Client: The target is a HEPN domain-containing protein from a Candidatus Bathyarchaeota archaeon.

Target sequence: MAINEKLFKALESATHYLKEVISTLNVDFKDFEYAVWHLAADLEYALLLFSLLLGEHDASSWRPNSVGNMDLSKTIDSIRDLLDRSIKALAVGNKLDAYKFAYMARHHVFIIQEDISKRKKQEVGKK

Starting nanobody: QVQLVESGGGLVQTGGSLRLSCAASGRTSSIYAMGWFRQAPGKEREFVSSILWRLGPTFYANSVKGRFTISRDNAKNTVYLQMNSLKAEDTAVYYCAAATRALGNVRDPDGYDYWGQGTQVTVSS

Consultant: All structures and effects on binding here are computed by a model rather than measured.

Client: Numbering sequentially along each chain, what does N105F in the nanobody's CDR3 do?

Consultant: The starting design has no reliable placement on the target, so N105 has no known partners. The variant scores below the start. It is not reliably placed either, which leaves the loss unexplained.

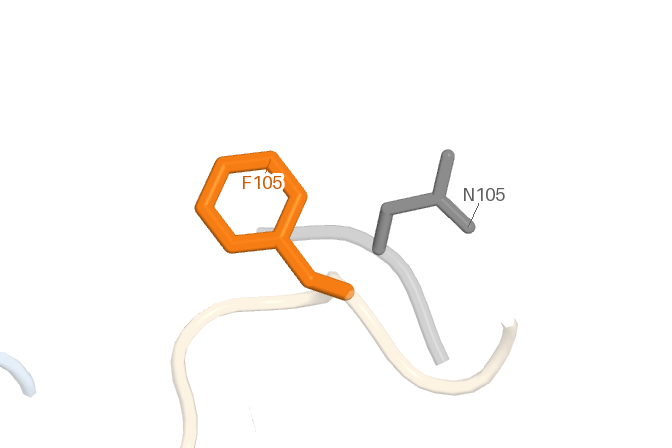
N105F, with the old binder overlaid on the new pose, the old side chain gray and the new one orange; target residues, blue in close-ups, are too distant to appear. Dashes in these pictures mark polar contacts in a single prediction; a bond that most other predictions lack is treated as absent in the text.

Client: What about F59M in CDR2 together with L103M in CDR3?

Consultant: Neither original residue has contacts to go on. The pair is computed to be unfavorable. The binding mode remains uncertain, and the effects of the two methionines cannot be separated.

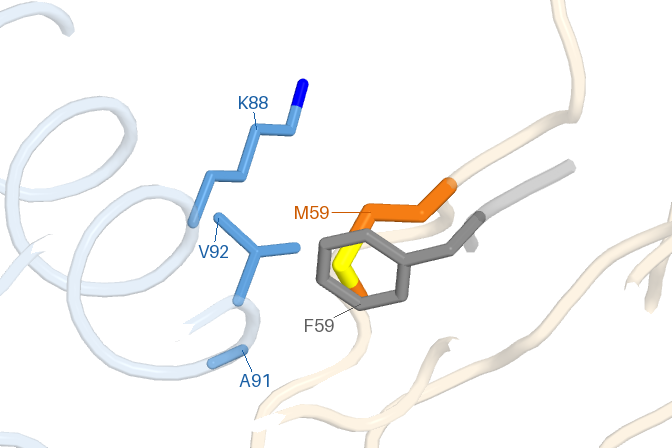
F59M, shown with target residues K88, A91 and V92.

Client: And L52F alone, in CDR2?

Consultant: What L52 touches in the starting design is unknown. Enlarging it to an aromatic ring gives a predicted loss, with no dependable structure to show why.

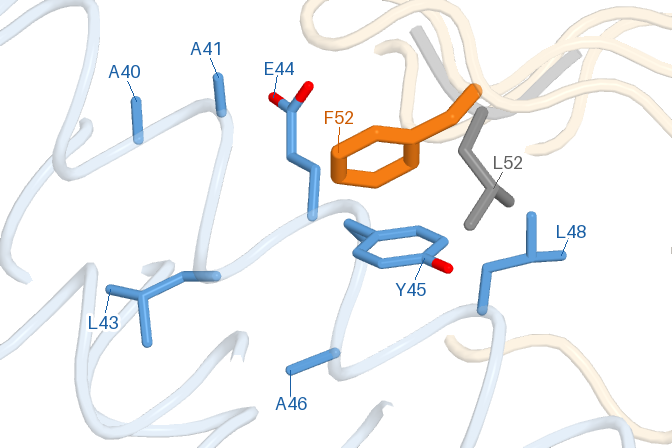
L52F, with the old binder overlaid on the new pose, near target residues including A41, E44 and Y45.

Client: How does Y32K in CDR1 fare with V106L in CDR3?

Consultant: This trades a ring for a positive charge and lengthens a hydrophobic side chain, both at positions without established partners. The variant comes out behind in the prediction. Its docking is unresolved, and either mutation could be responsible.

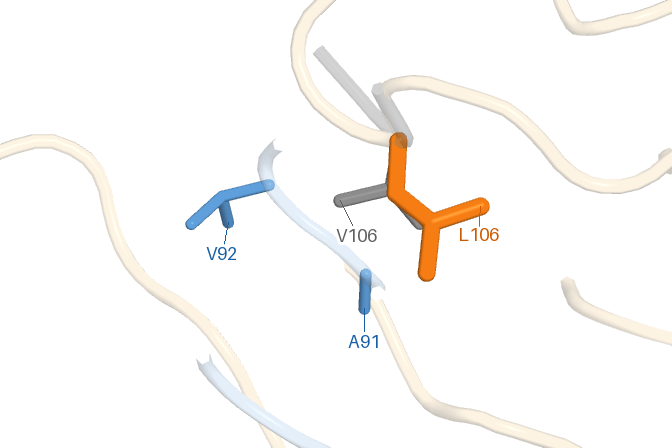
V106L beside target residues A91 and V92.

Client: What happens with R54G in CDR2 plus N105W?

Consultant: Neither R54 nor N105 can be assigned contacts. Removing one side chain while enlarging the other is predicted to destabilize the complex. No trustworthy arrangement emerges to suggest a cause.

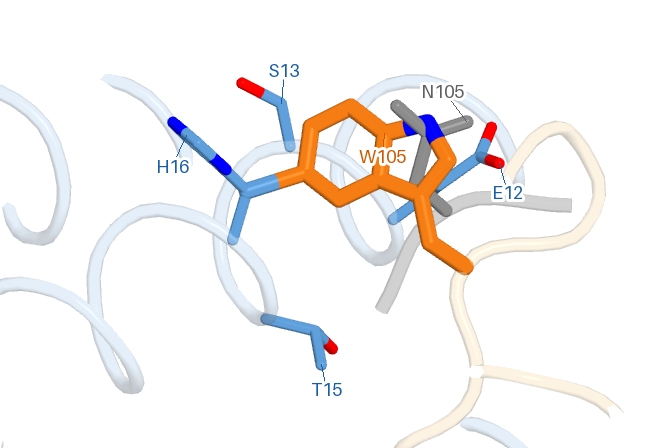
N105W, with the old binder overlaid on the new pose, near target residues E12, S13, T15 and H16.

Client: Suppose that position takes a smaller hydrophobic residue, N105V?

Consultant: The asparagine's role is still undefined. Valine scores below it, again without a convincing placement, so the starting design remains the current lead.

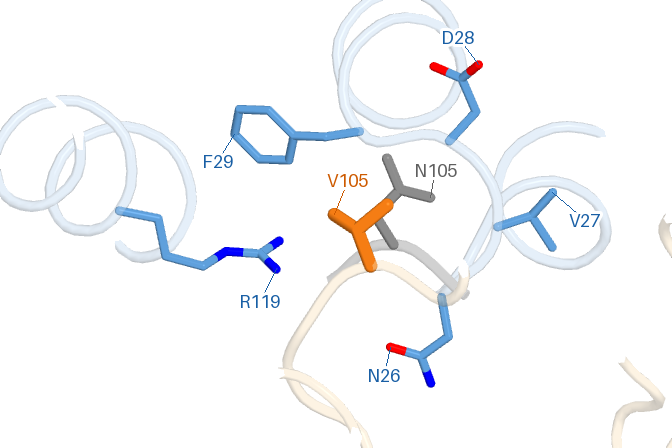
N105V, with the old binder overlaid on the new pose, near target residues N26, V27, D28, F29 and R119.

Client: What does P57Y do in CDR2?

Consultant: P57 has no identifiable partners. Replacing it with tyrosine brings a large predicted gain, and this variant becomes the current lead. The nanobody now settles on a defined site, where Y57 lies against D84, I87 and K88 of a target helix and hydrogen bonds to D84. The ring probably supplies a broad surface for the isoleucine and the lysine's hydrocarbon stem. Removing proline may also let the loop adjust.

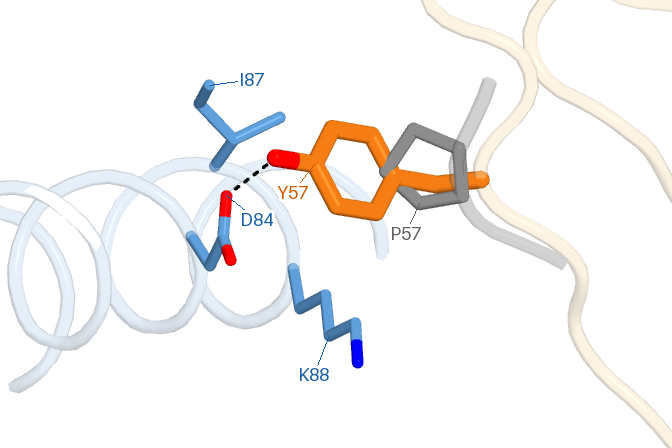
P57Y with target residues D84, I87 and K88.

Client: And if that position changes again, with Y57D?

Consultant: Y57 covers target D84, I87 and K88 and makes the hydrogen bond to D84. Aspartate scores far below the current lead, and the defined binding mode disappears. A short, charged side chain probably cannot replace the ring's packing, and target D84 may repel it.

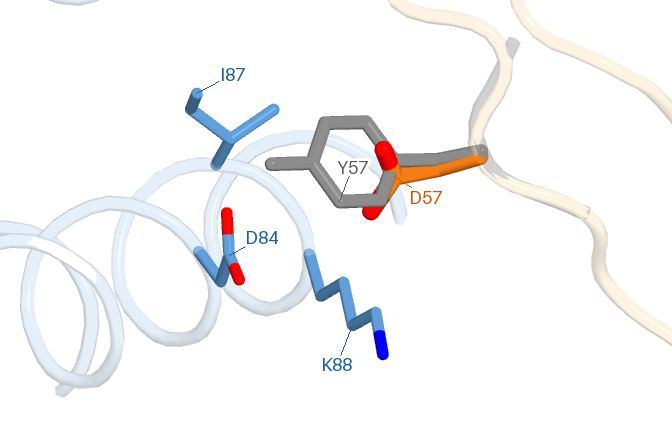
Y57D, overlaid on the earlier design's pose, with target residues D84, I87 and K88.

Client: How about R107H in CDR3?

Consultant: R107 rests against target V92. The prediction is essentially unchanged with histidine, so the current lead keeps arginine. H107 only grazes V92, suggesting that the arginine's charge and packing add little overall.

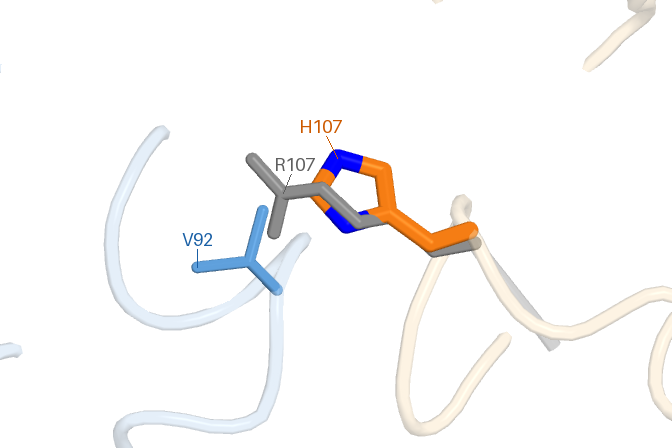
R107H next to target residue V92.

Client: What comes of combining L55K in CDR2 with N105A?

Consultant: L55 sits against target E12, T15 and I87, while N105 touches target V92 and hydrogen bonds to its backbone. The combination is computed to be strongly unfavorable, and the nanobody loses its reliable placement. Lysine may suit the leucine's packing role poorly despite the nearby glutamate, and alanine has no side chain hydrogen bond to offer. Either could contribute.

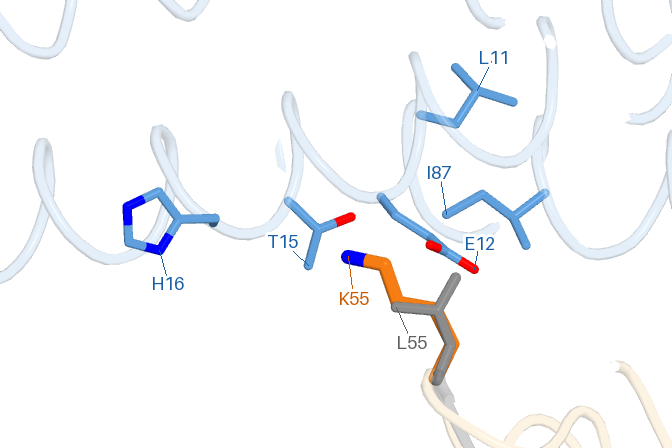
L55K, overlaid on the earlier design's pose, with target residues L11, E12, T15, H16 and I87.

Client: And Y32R together with F59M?

Consultant: Y32 lightly brushes target E5 and K9, whereas F59 lies across target K88, A91 and V92. This variant comes out far behind in the prediction, with a placement too uncertain to read new contacts from. Losing the flat F59 ring against the helix is a plausible cause, but the new arginine could matter too.

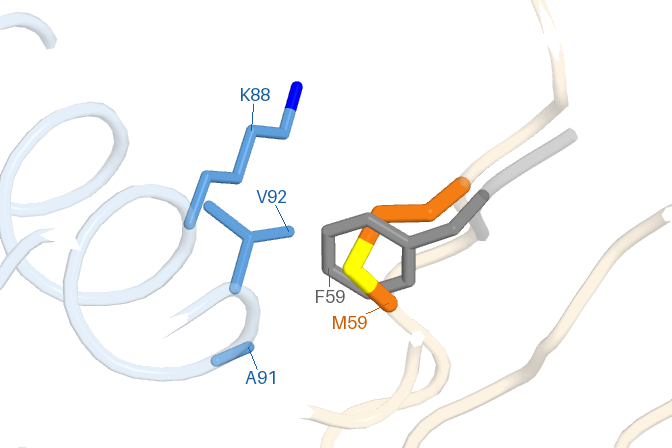
F59M alongside target residues K88, A91 and V92.

Client: What about M34V in CDR1 with R107Q?

Consultant: M34 makes no consistent contact with the target, and R107 leans on target V92. The pair is predicted to stabilize the complex, so both mutations join Y57 in the current lead. V34 also lacks a steady contact, and Q107 retains the one with V92.

Elsewhere, nanobody R101 gains packing and a salt bridge with target E5, and the backbone hydrogen bond to target N4 passes from nanobody L103 to A102. Packing is lost between nanobody R54 and target E12, and between A102 and N4. The loops may be settling into a better fit, though neither mutation can be credited alone.

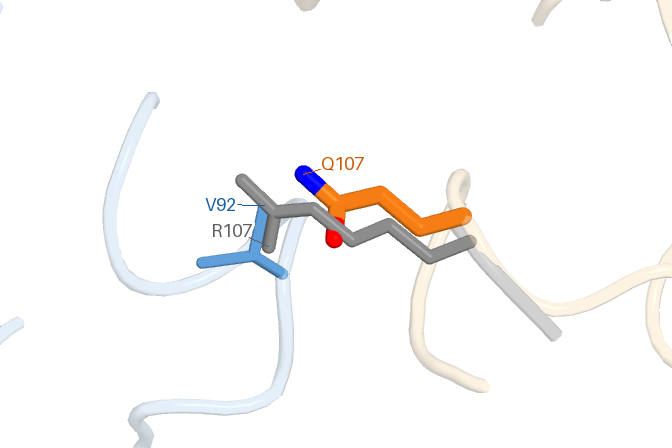
R107Q beside target residue V92.

Client: How do L52F and F59Y behave together?

Consultant: Both original residues touch target A91, and F59 also reaches target K88 and V92. The result is a large predicted loss, leaving no dependable binding mode. The fit around that small alanine may be too close for an extra ring or hydroxyl. L52F was also unfavorable alone in the starting design, but that does not clear F59Y.

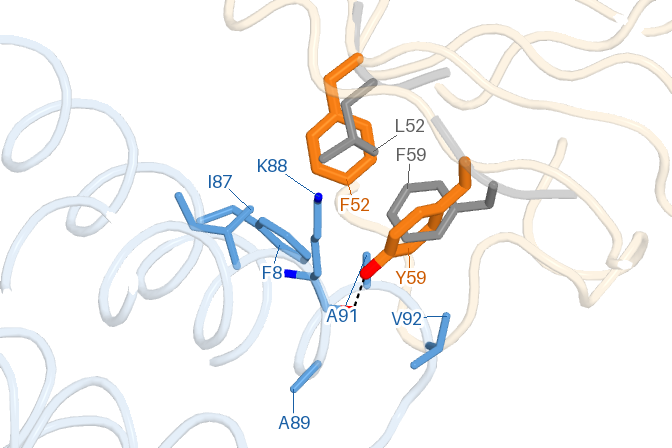
F59Y and L52F with target residues including F8, K88, A91 and V92.

Client: What does F59K do by itself?

Consultant: The F59 ring spans target K88, A91 and V92. Lysine is predicted to destabilize the complex severely, and the docking becomes uncertain. This single mutation shows that position 59 matters. The largely nonpolar patch probably favors a ring over a flexible, charged chain, especially beside the target's own lysine.

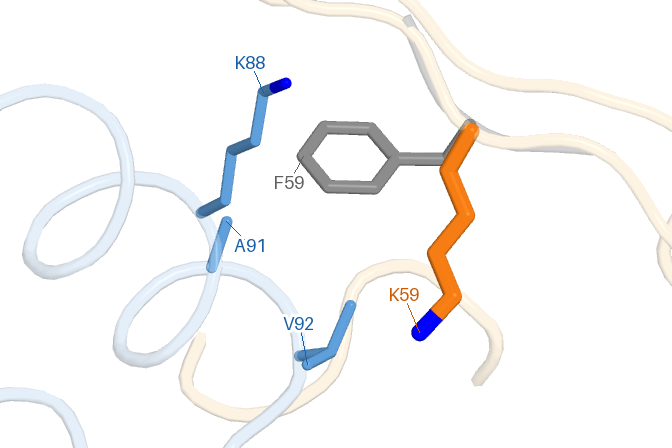
F59K, overlaid on the earlier design's pose, with target residues K88, A91 and V92.

Client: In CDR3, what about G104L with N105R?

Consultant: G104 skims target N4, L90 and A91, and N105 contacts target V92 and hydrogen bonds to its backbone. The variant scores far below the current lead. L104 makes only glancing contacts despite its bulk, and R105 stays against V92 without the hydrogen bond.

The nanobody's L103 backbone and Q107 gain hydrogen bonds to target N4 and the V92 backbone, respectively. However, nanobody Y32 loses its packing against target F8, and nanobody R101 its packing and salt bridge with target E5. The larger residues, or the loss of glycine's flexibility, may distort the loop.

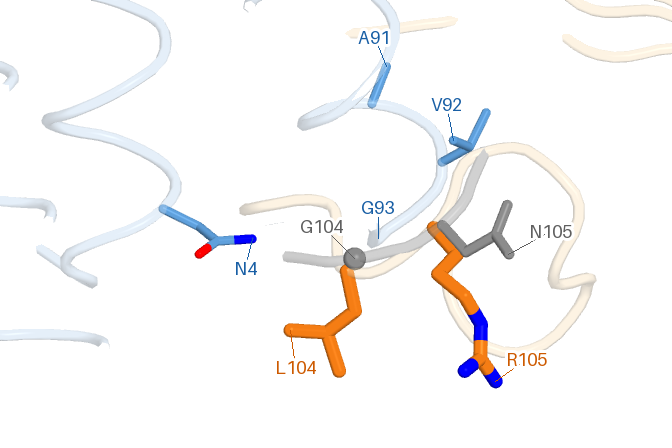
G104L and N105R with target residues N4, A91, V92 and G93.

Client: And A102G with L103M, in the same loop?

Consultant: A102 nestles against target E5 and F8, with a backbone hydrogen bond to target N4, and L103 touches E5. These mutations are computed to be unfavorable. G102 hardly reaches N4 and E5, while M103 takes over the backbone bond and meets F8.

Nanobody R54 gains packing with target E12, and nanobody G104 a backbone hydrogen bond with target G93. Yet the R101 salt bridge to target E5 goes again, as does the packing of Q107 against target V92. The new contacts apparently do not make up for those lost.

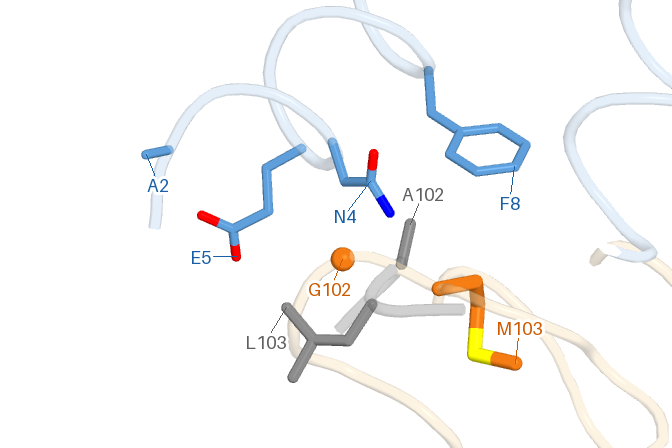
A102G and L103M with target residues A2, N4, E5 and F8.

Client: What happens with Y57F and N105P?

Consultant: Y57 lies on target D84, I87 and K88, and N105 on target V92; they hydrogen bond to D84 and the V92 backbone, respectively. The variant comes out ahead in the prediction and becomes the current lead. Both hydrogen bonds are gone, but F57 keeps the same packing partners, and P105 fits against target V92 and G93.

Nanobody Q107 now bonds to the V92 backbone. Nanobody A102 and L103 stop packing against target E5, while A102 gains a backbone-to-backbone hydrogen bond with it. The ring at 57 seems to matter more than its hydroxyl, and proline may steady CDR3, but their separate contributions are unknown.

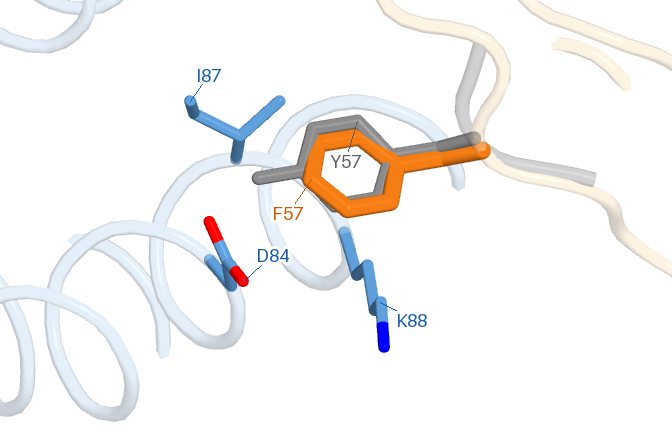
Y57F with target residues D84, I87 and K88.

Client: Which design is best overall?

Consultant: That one, carrying M34V, P57F, N105P and R107Q relative to the start. It scores far above the starting design, and its interface is predicted with confidence.

Its sequence is: QVQLVESGGGLVQTGGSLRLSCAASGRTSSIYAVGWFRQAPGKEREFVSSILWRLGFTFYANSVKGRFTISRDNAKNTVYLQMNSLKAEDTAVYYCAAATRALGPVQDPDGYDYWGQGTQVTVSS

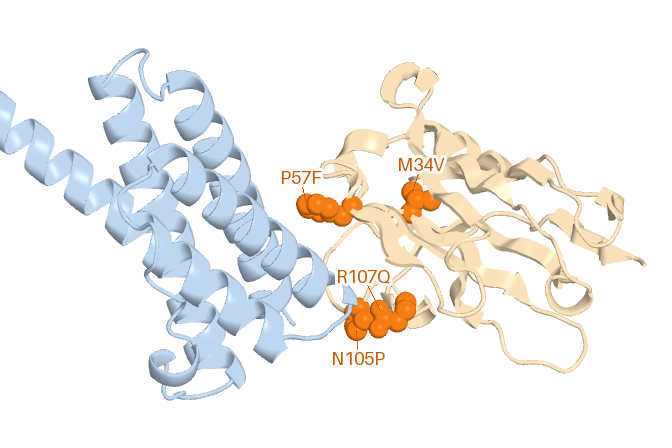
The whole final complex, with the target pale blue, the binder pale orange and side chains that differ from the start as orange spheres.

Client: So what does this target want from a binder?

Consultant: The predictions favor hydrophobic CDR2 side chains across the helical surface around target F8, I87, K88, A91 and V92. On the nanobody, that means an aromatic ring at 57, phenylalanine at 59, and leucines at 52 and 55, though the evidence for 55 comes from a paired mutation. Nanobody R54 and R101 add salt bridges to target E12 and E5.

In CDR3, they favor keeping A102 and G104 small, with proline at 105 and glutamine at 107, each supported only in combination. Backbone hydrogen bonds appear to hold this loop, linking nanobody A102 to target N4 and E5, and nanobody V106 to target A91. The predictions argue against aspartate at 57, lysine at 59 and a ring at 52 and, less directly, against lysine at 55, bulky residues at 104 and 105, and loop changes that cost R101 its salt bridge.